Target, a peptidase M15C domain-containing protein from Acidobacteriota: MSQSLGADAVAPTRVITPPHGLDQIVTTFGNIFDYIREDHTLDPEWQAEALQQVPLPFALPLSWDRSRTVQRISCHKLLAQTCADIFLRIQSAGLQGQTTSFGGCFAFRPQRTGAKLSTHAWGIALDLNPESNAQGTAGNMNPRVVAIFKEVGFAWGGEWQGSKRDPMHFQFCTGY

Starting binder, a nanobody of 112 residues: EVQLVESGGGLVQAGGSLRLSCVASGITIQFHILAWYRQPPGNERDWVATIFAGYIYYADSVKGRFTVSRDNAKNTLYLQMNSLEPEDTATYYCWDQRHNIWGQGTLVTVSS

In silico complex, binder last:
Amino acid sequence: MSQSLGADAVAPTRVITPPHGLDQIVTTFGNIFDYIREDHTLDPEWQAEALQQVPLPFALPLSWDRSRTVQRISCHKLLAQTCADIFLRIQSAGLQGQTTSFGGCFAFRPQRTGAKLSTHAWGIALDLNPESNAQGTAGNMNPRVVAIFKEVGFAWGGEWQGSKRDPMHFQFCTGY
Amino acid sequence: EVQLVESGGGLVQAGGSLRLSCVASGITIQFHILAWYRQPPGNERDWVATIFAGYIYYADSVKGRFTVSRDNAKNTLYLQMNSLEPEDTATYYCWDQRHNIWGQGTLVTVSS
């Protein structure tokens, strides 16, 4: 049976509401904690079941290895179209120059503060331009780029208070 | 059922030390993401420290004064608090991220 089985395979599942808090993140995007092995490694079935490769309309340098670029990112499958649309909107607005590097989408790690598991572990967060948008600073993220993310339901870390402020970071959830 | 029970709080003079314990049941703490938080009177909970994947992370305000340790045989997480200051006064909670479960807390009061 092909995915040409009508609109129900496309339209209703592409618009989801950002979850609020850990319990709703787990319910919406999956219980990653069931995939953490006793040696604290992540079972690769998590990536196979929850994530999808998303092509980008332009290449981005990797912030952690500036000699490399990517034209696809790994994000949660339920957000795959949303993430693709974000970068298409960035390109259509002529804002590619405002996205100087890619800081990650999927990463199994704690938050940089260490307080809890990063939303990147669900593949529901994106970091852009970390070199000029360090946590705890005001950063210089372009407001039109911020607006594009917010229009599709992402929260922006640049609006967080104090040492939690994270202008590189966008995530598809609140209350986390 | 998963439960976390904190103990070891009390009244202590500034500059003093306390050791808090968080005893877990229904989970094996060795394999979980566990954290200490604190809630000063009339304020929101503030993160103190986390143990994750064998690494321990500290809030800047407690680095060098607080130490987290774990005793897997006793299924207990510890917070050793040294050089206590009045601003450390709070109810201290442990948190298991996997189950999103909090303990009931233990009160630490630091007098000047």

The site on the target comprised a helical region bearing Leu22, Asp23, Val26 and Phe33, a loop from Ile36 to His40, a longer loop from Phe108 to Leu117, and Tyr176. The nanobody's CDR1 lay against the shorter loop, CDR2 and framework Trp47 chiefly against the longer one, and CDR3 between the helical region and target Leu117. Numbering is sequential along each chain rather than by an antibody scheme.

All structures and outcomes were computed, and none was measured in the laboratory. Each variant was made from, and compared with, the working design, the best obtained up to that point.

## Q30L, F31I and I33L

The affinity of the Q30L, F31I, I33L variant was estimated to be close to that of the starting design, which was retained. Within CDR1, Leu30 kept a backbone hydrogen bond to target His40 and added packing, while Ile31 replaced phenylalanine against target Glu38. Leu33 packed on target Lys116 and Leu117, where isoleucine had made only glancing contacts. The loss of binder Thr50's hydrogen bond to target Ala115 may have offset these gains.

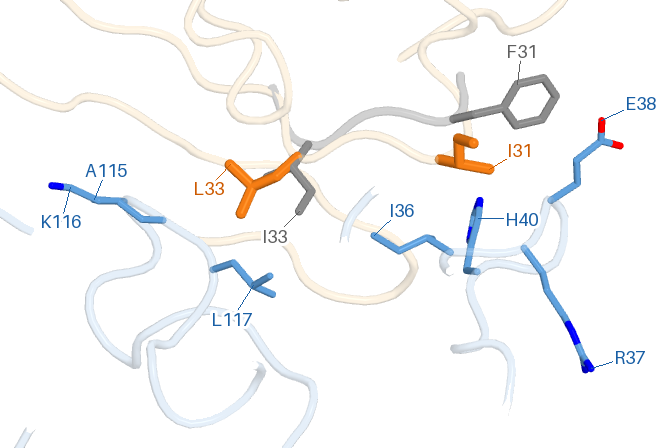
F31I and I33L near target Glu38, Lys116 and Leu117, with old side chains in gray, new ones in orange and target residues in blue. These views use one predicted model apiece and draw its polar contacts as dashes; the description keeps to bonds found in a majority of the models.

## Y57K

The predicted effect of Y57K on binding was strongly negative. Tyr57 in CDR2 had rested on target Pro110 and Gly114, and the lysine variant could not be placed reliably. Aromatic rings stack well against proline, and a flexible, charged chain was probably a poor substitute.

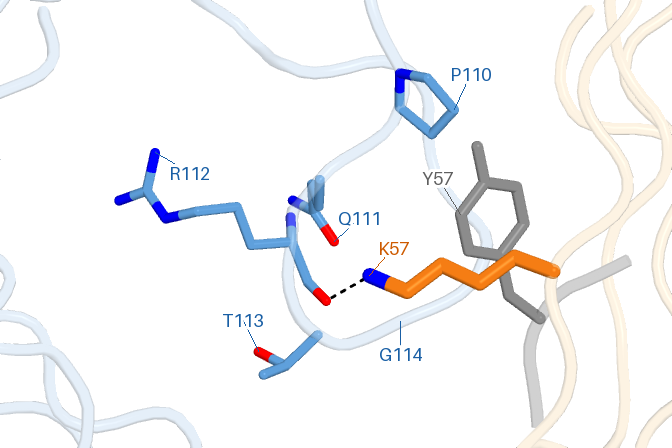
Y57K beside target Pro110 to Gly114.

## T50R

The T50R variant was predicted to bind far less tightly than the working design. Thr50 in CDR2 had hydrogen-bonded to the backbone of target Gly114 and Ala115. No dependable complex emerged with arginine, which was plausibly too long for so close an approach to the main chain.

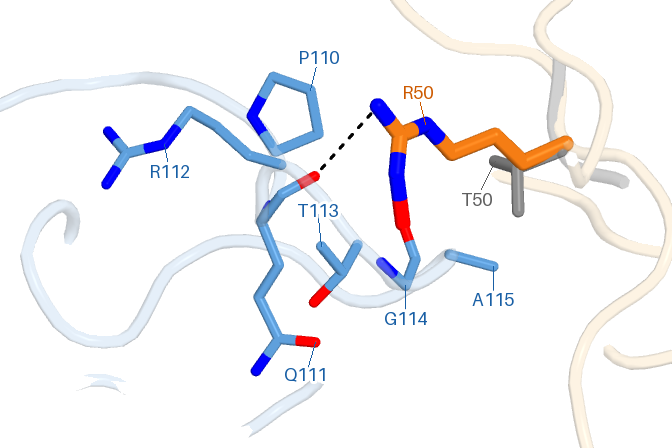
T50R beside target Gly114 and Ala115.

## R98E

The affinity of the R98E variant was estimated to be much lower than that of the working design. Arg98 in CDR3 had packed on target Phe33, hydrogen-bonded to its backbone and formed a salt bridge with target Asp34. The variant's pose was uncertain, but charge reversal would be expected to turn that attraction into repulsion.

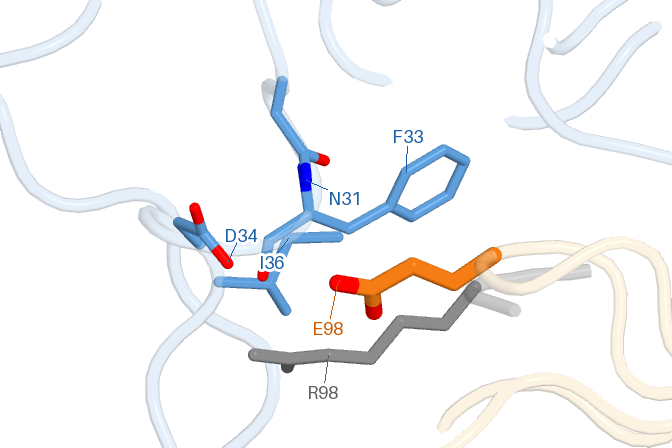
R98E near target Phe33 and Asp34, with the variant laid onto the earlier design's pose.

## I33L, A53L and G54R

The combined effect of I33L, A53L and G54R on binding was predicted to be positive, and this variant became the working design. Leu33 again packed on target Lys116 and Leu117. In CDR2, Leu53 reached target Ile36 and Phe108 as well as His40, which alanine had touched, while position 54 remained without a stable contact.

Binder Phe52 also gained target Ile36, and binder Tyr55 a hydrogen bond to the backbone of target Phe108, although hydrogen bonds from binder Gln30 and Thr50 and packing by Trp95 were lost. Fuller burial of the hydrophobic patch was a plausible cause, but no mutation could be credited individually.

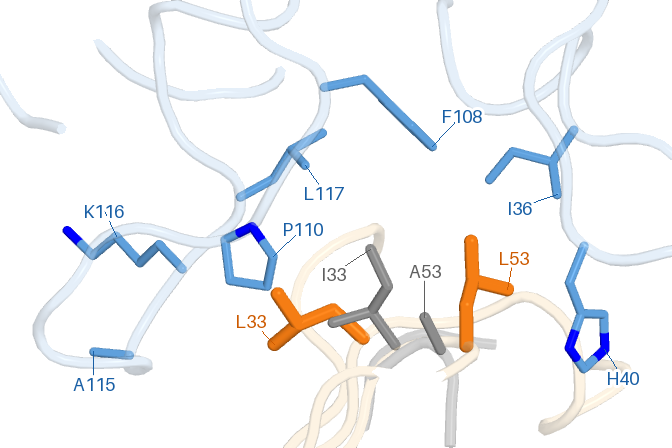
I33L and A53L among target Ile36, His40, Phe108, Lys116 and Leu117.

## F52W

The F52W complex was predicted to be much weaker than that of the working design. Phe52 in CDR2 had been surrounded by target Ile36, Phe108, Pro110 and Leu117. Tryptophan gave no trustworthy pose, suggesting that this hydrophobic pocket lacked room for a larger ring system.

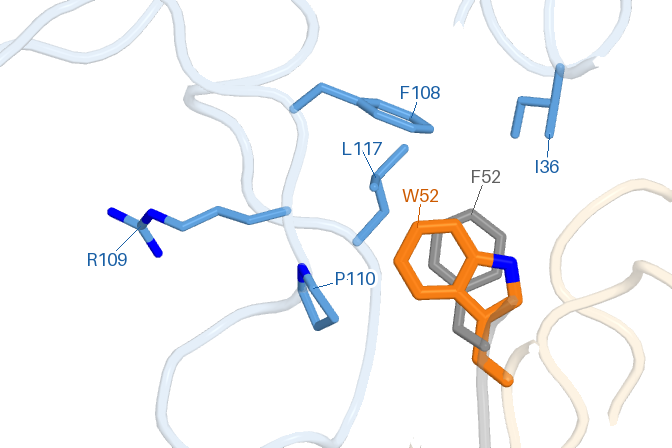
F52W among target Ile36, Phe108, Pro110 and Leu117.

## R98V

The estimated affinity of the R98V variant fell far below that of the working design. Valine still packed on target Phe33 but could not form the salt bridge with target Asp34. Binder Phe31 gained contacts with target Ile36 and Arg37, yet nonpolar packing apparently could not replace what arginine supplied.

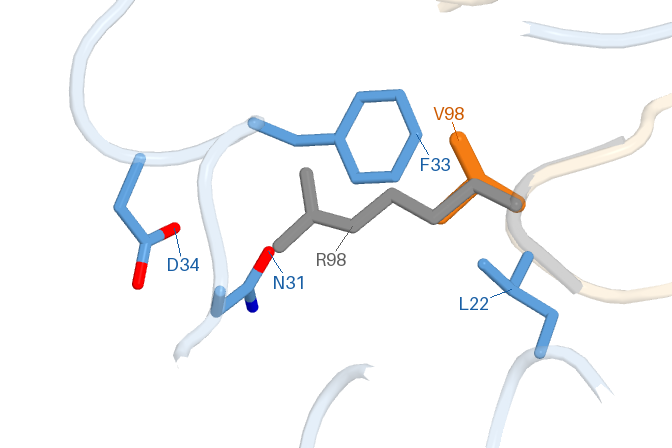
R98V near target Phe33 and Asp34.

## F31Y, Q97I and R98L

Together, F31Y, Q97I and R98L had a strongly negative predicted effect on binding. Phe31 had packed on target Glu38 and His40, and Gln97 in CDR3 had hydrogen-bonded to target Tyr176 and the backbone of target Leu117. No reliable pose was found. Aliphatic residues could reproduce neither Gln97's side-chain hydrogen bonding nor Arg98's salt bridge, although the three effects could not be separated.

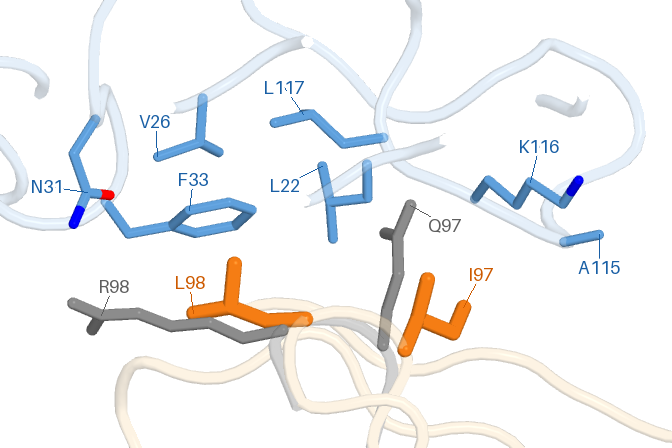
Q97I and R98L near target Leu22, Phe33 and Leu117, with the variant laid onto the earlier design's pose.

## T28K

The T28K variant was predicted to bind more tightly than the working design and replaced it. Neither threonine nor lysine at this CDR1 position made persistent contact with the target, and binder Gln30 lost its packing on target His40. The contacts therefore did not explain the gain.

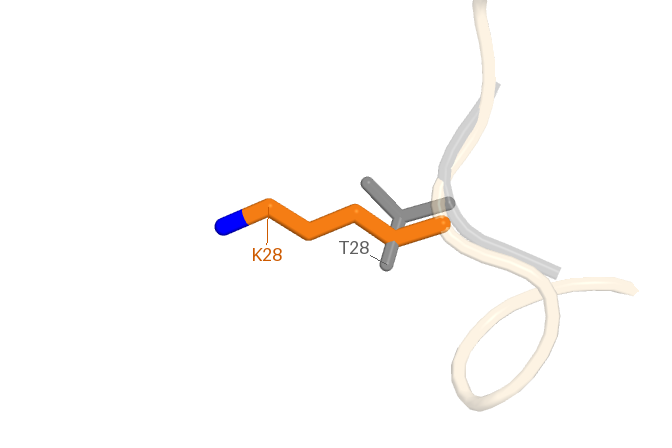
T28K, with no target residue close enough to be drawn.

## T50H, R54S and Y57I

The affinity of the T50H, R54S, Y57I variant was estimated to be far lower than that of the working design. Thr50 had hydrogen-bonded to the backbone of target Gly114, Arg54 by now to that of target Asp39, and Tyr57 had packed on target Pro110 and Gly114. The variant lacked a credible pose. Crowding at position 50 and loss of the ring at 57 would both fit the earlier single mutations.

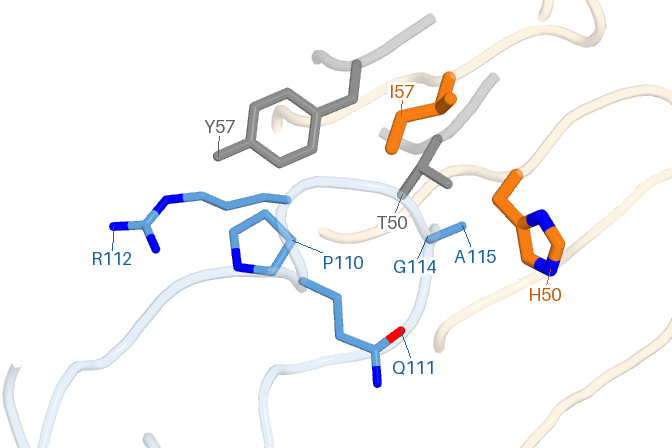
T50H and Y57I near target Pro110, Gly114 and Ala115.

## Q97W

The computed effect of Q97W on binding was severely negative. Gln97 had packed on target Leu22 and Lys116 while hydrogen-bonding to target Leu117 and Tyr176. With tryptophan the complex could not be modelled with confidence, probably because a bulky ring could match neither the fit nor the polar bonds of the amide.

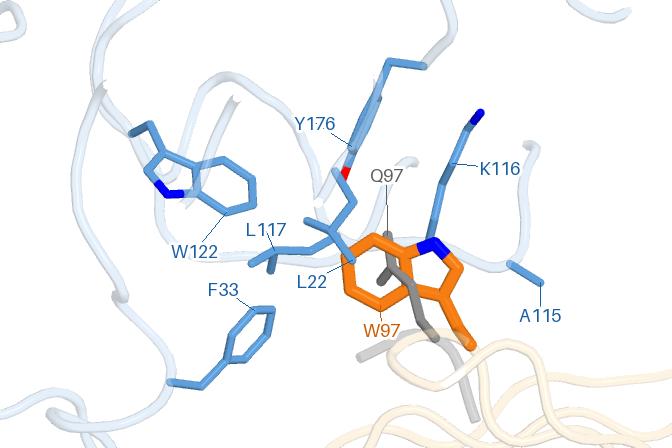
Q97W among target Leu22, Lys116, Leu117 and Tyr176.

## R98K

The R98K variant was predicted to bind much less tightly than the working design, in which Arg98 now paired with target Asp23. Lysine kept the packing on target Phe33 but formed its salt bridge with target Asp34 instead. Positive charge alone thus appeared insufficient, and arginine's reach and flat guanidinium group may have mattered.

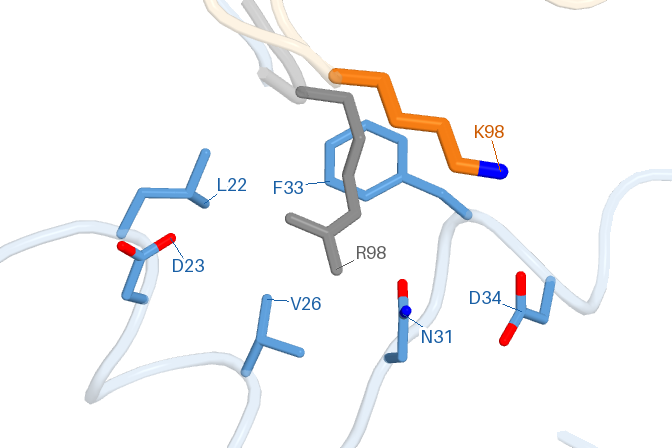
R98K near target Asp23, Phe33 and Asp34.

## L33F, Y57H and Q97L

The estimated affinity of the L33F, Y57H, Q97L variant was far below that of the working design. The binder's new Phe33 packed on target Phe33 and Ile36 instead of Lys116 and Leu117. His57 only grazed target Asp34, Leu97 held no lasting contact, and binder Thr50 and Phe52 lost packing on target Gly114 and Pro110, respectively. The binder seemed to have slipped off the longer loop, though no single mutation could be blamed.

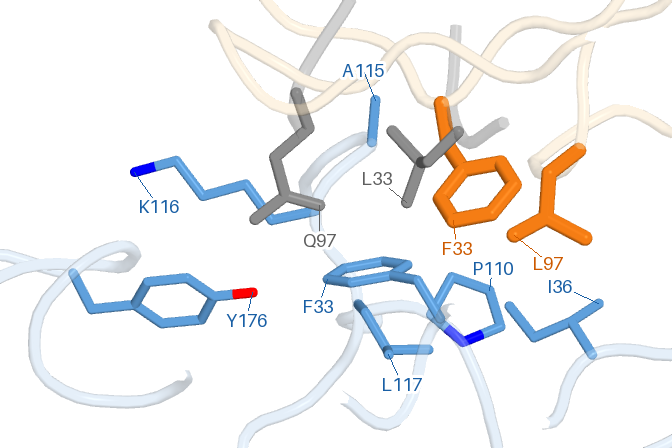
L33F and Q97L near target Phe33, Ile36, Lys116, Leu117 and Tyr176.

## F31N

F31N was predicted to have a large negative effect on binding. Phe31 had packed on target Glu38, whereas asparagine contacted target Ile36 and hydrogen-bonded to the backbone of target Arg37. Elsewhere, binder Tyr55 lost its hydrogen bond and binder Arg98 its salt bridge. Since isoleucine had been tolerated in combination, nonpolar bulk here may have helped to seat the whole binder.

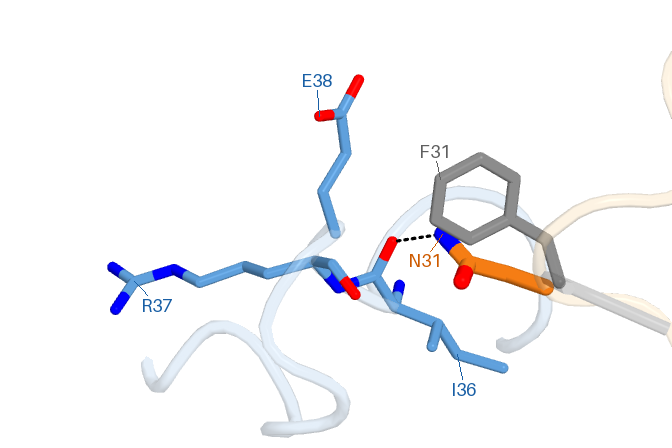
F31N beside target Ile36, Arg37 and Glu38.

## N100E

The N100E variant was predicted to form a tighter complex and became the working design. Asn100 in CDR3 had by then lost its initial contacts with target Leu22 and Asp23, and glutamate placed a like charge near Asp23, which would normally be unfavorable. However, binder Leu33, Ala35 and Tyr37 gained packing on target Ala115, while binder Thr50 and Tyr57 lost packing on target Gly114. The benefit may therefore have been indirect.

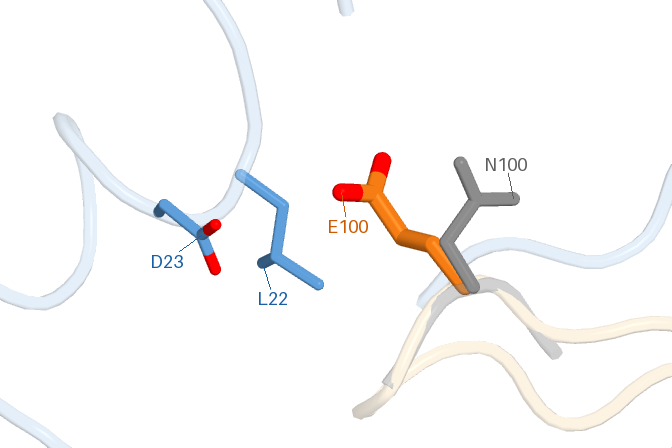
N100E near target Leu22 and Asp23.

## Q30L

The affinity of the Q30L variant was estimated to be similar to that of the working design, which was kept. Leucine packed on target Glu38 and His40, whereas glutamine had only brushed His40. Extra nonpolar contact with these polar residues apparently contributed little.

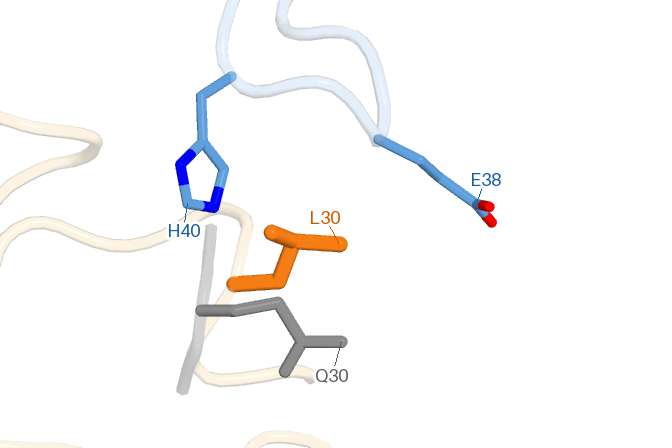
Q30L beside target Glu38 and His40.

## F52I, Y55H and R98T

The joint effect of F52I, Y55H and R98T on binding was predicted to be strongly negative. Phe52 had filled the hydrophobic pocket, Tyr55 had packed on target Arg109 and Pro110 and hydrogen-bonded to target Phe108, and Arg98 had contacted target Asp23, Val26 and Phe33. The variant's placement was unresolved. Given the earlier substitutions, losing Arg98 might have sufficed, so little could be inferred about the other two mutations.

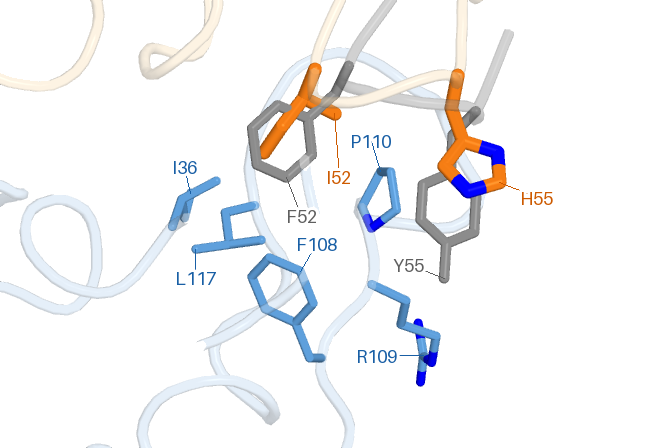
F52I and Y55H near target Ile36, Phe108, Arg109, Pro110 and Leu117.

## The final design and the target's preferences

The best design carried T28K, I33L, A53L, G54R and N100E. Its interface was modelled with confidence, and it was predicted to bind far better than the starting nanobody.

Final sequence: EVQLVESGGGLVQAGGSLRLSCVASGIKIQFHLLAWYRQPPGNERDWVATIFLRYIYYADSVKGRFTVSRDNAKNTLYLQMNSLEPEDTATYYCWDQRHEIWGQGTLVTVSS

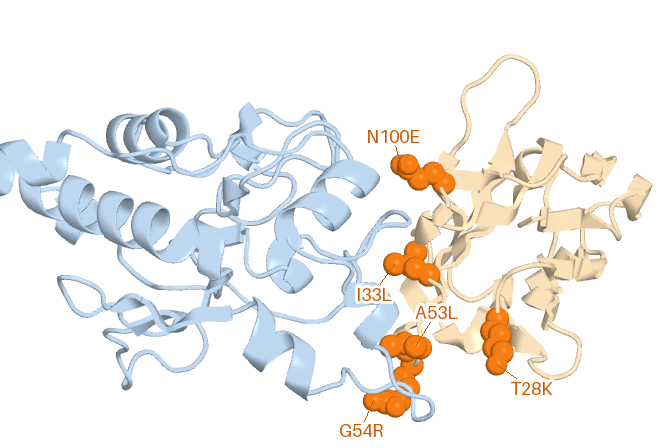
The final complex, with the target in pale blue, the binder in pale orange and side chains that differ from the start as orange spheres.

The predictions favored hydrophobic coverage of target Ile36, Phe108, Pro110 and Leu117, with phenylalanine at binder position 52 and, less certainly, leucines at 33 and 53. Along the longer loop, the binder was best served by a small hydrogen-bonding threonine at 50 and a tyrosine at 57 against target Pro110, with Tyr55 adding a backbone hydrogen bond. Binder position 31 favored a sizeable nonpolar side chain against target Glu38.

In CDR3, the predictions favored glutamine at 97, bonded to target Leu117 and Tyr176, and specifically arginine at 98, lying on target Phe33 and paired with a target aspartate. Lys28 and Glu100 improved predicted binding without favorable contacts of their own, while leucine at 30 made little difference. The changes to avoid were added bulk at binder positions 50, 52 and 97, loss of the tyrosine at 57, a small polar residue at 31, and replacement of Arg98, even by lysine.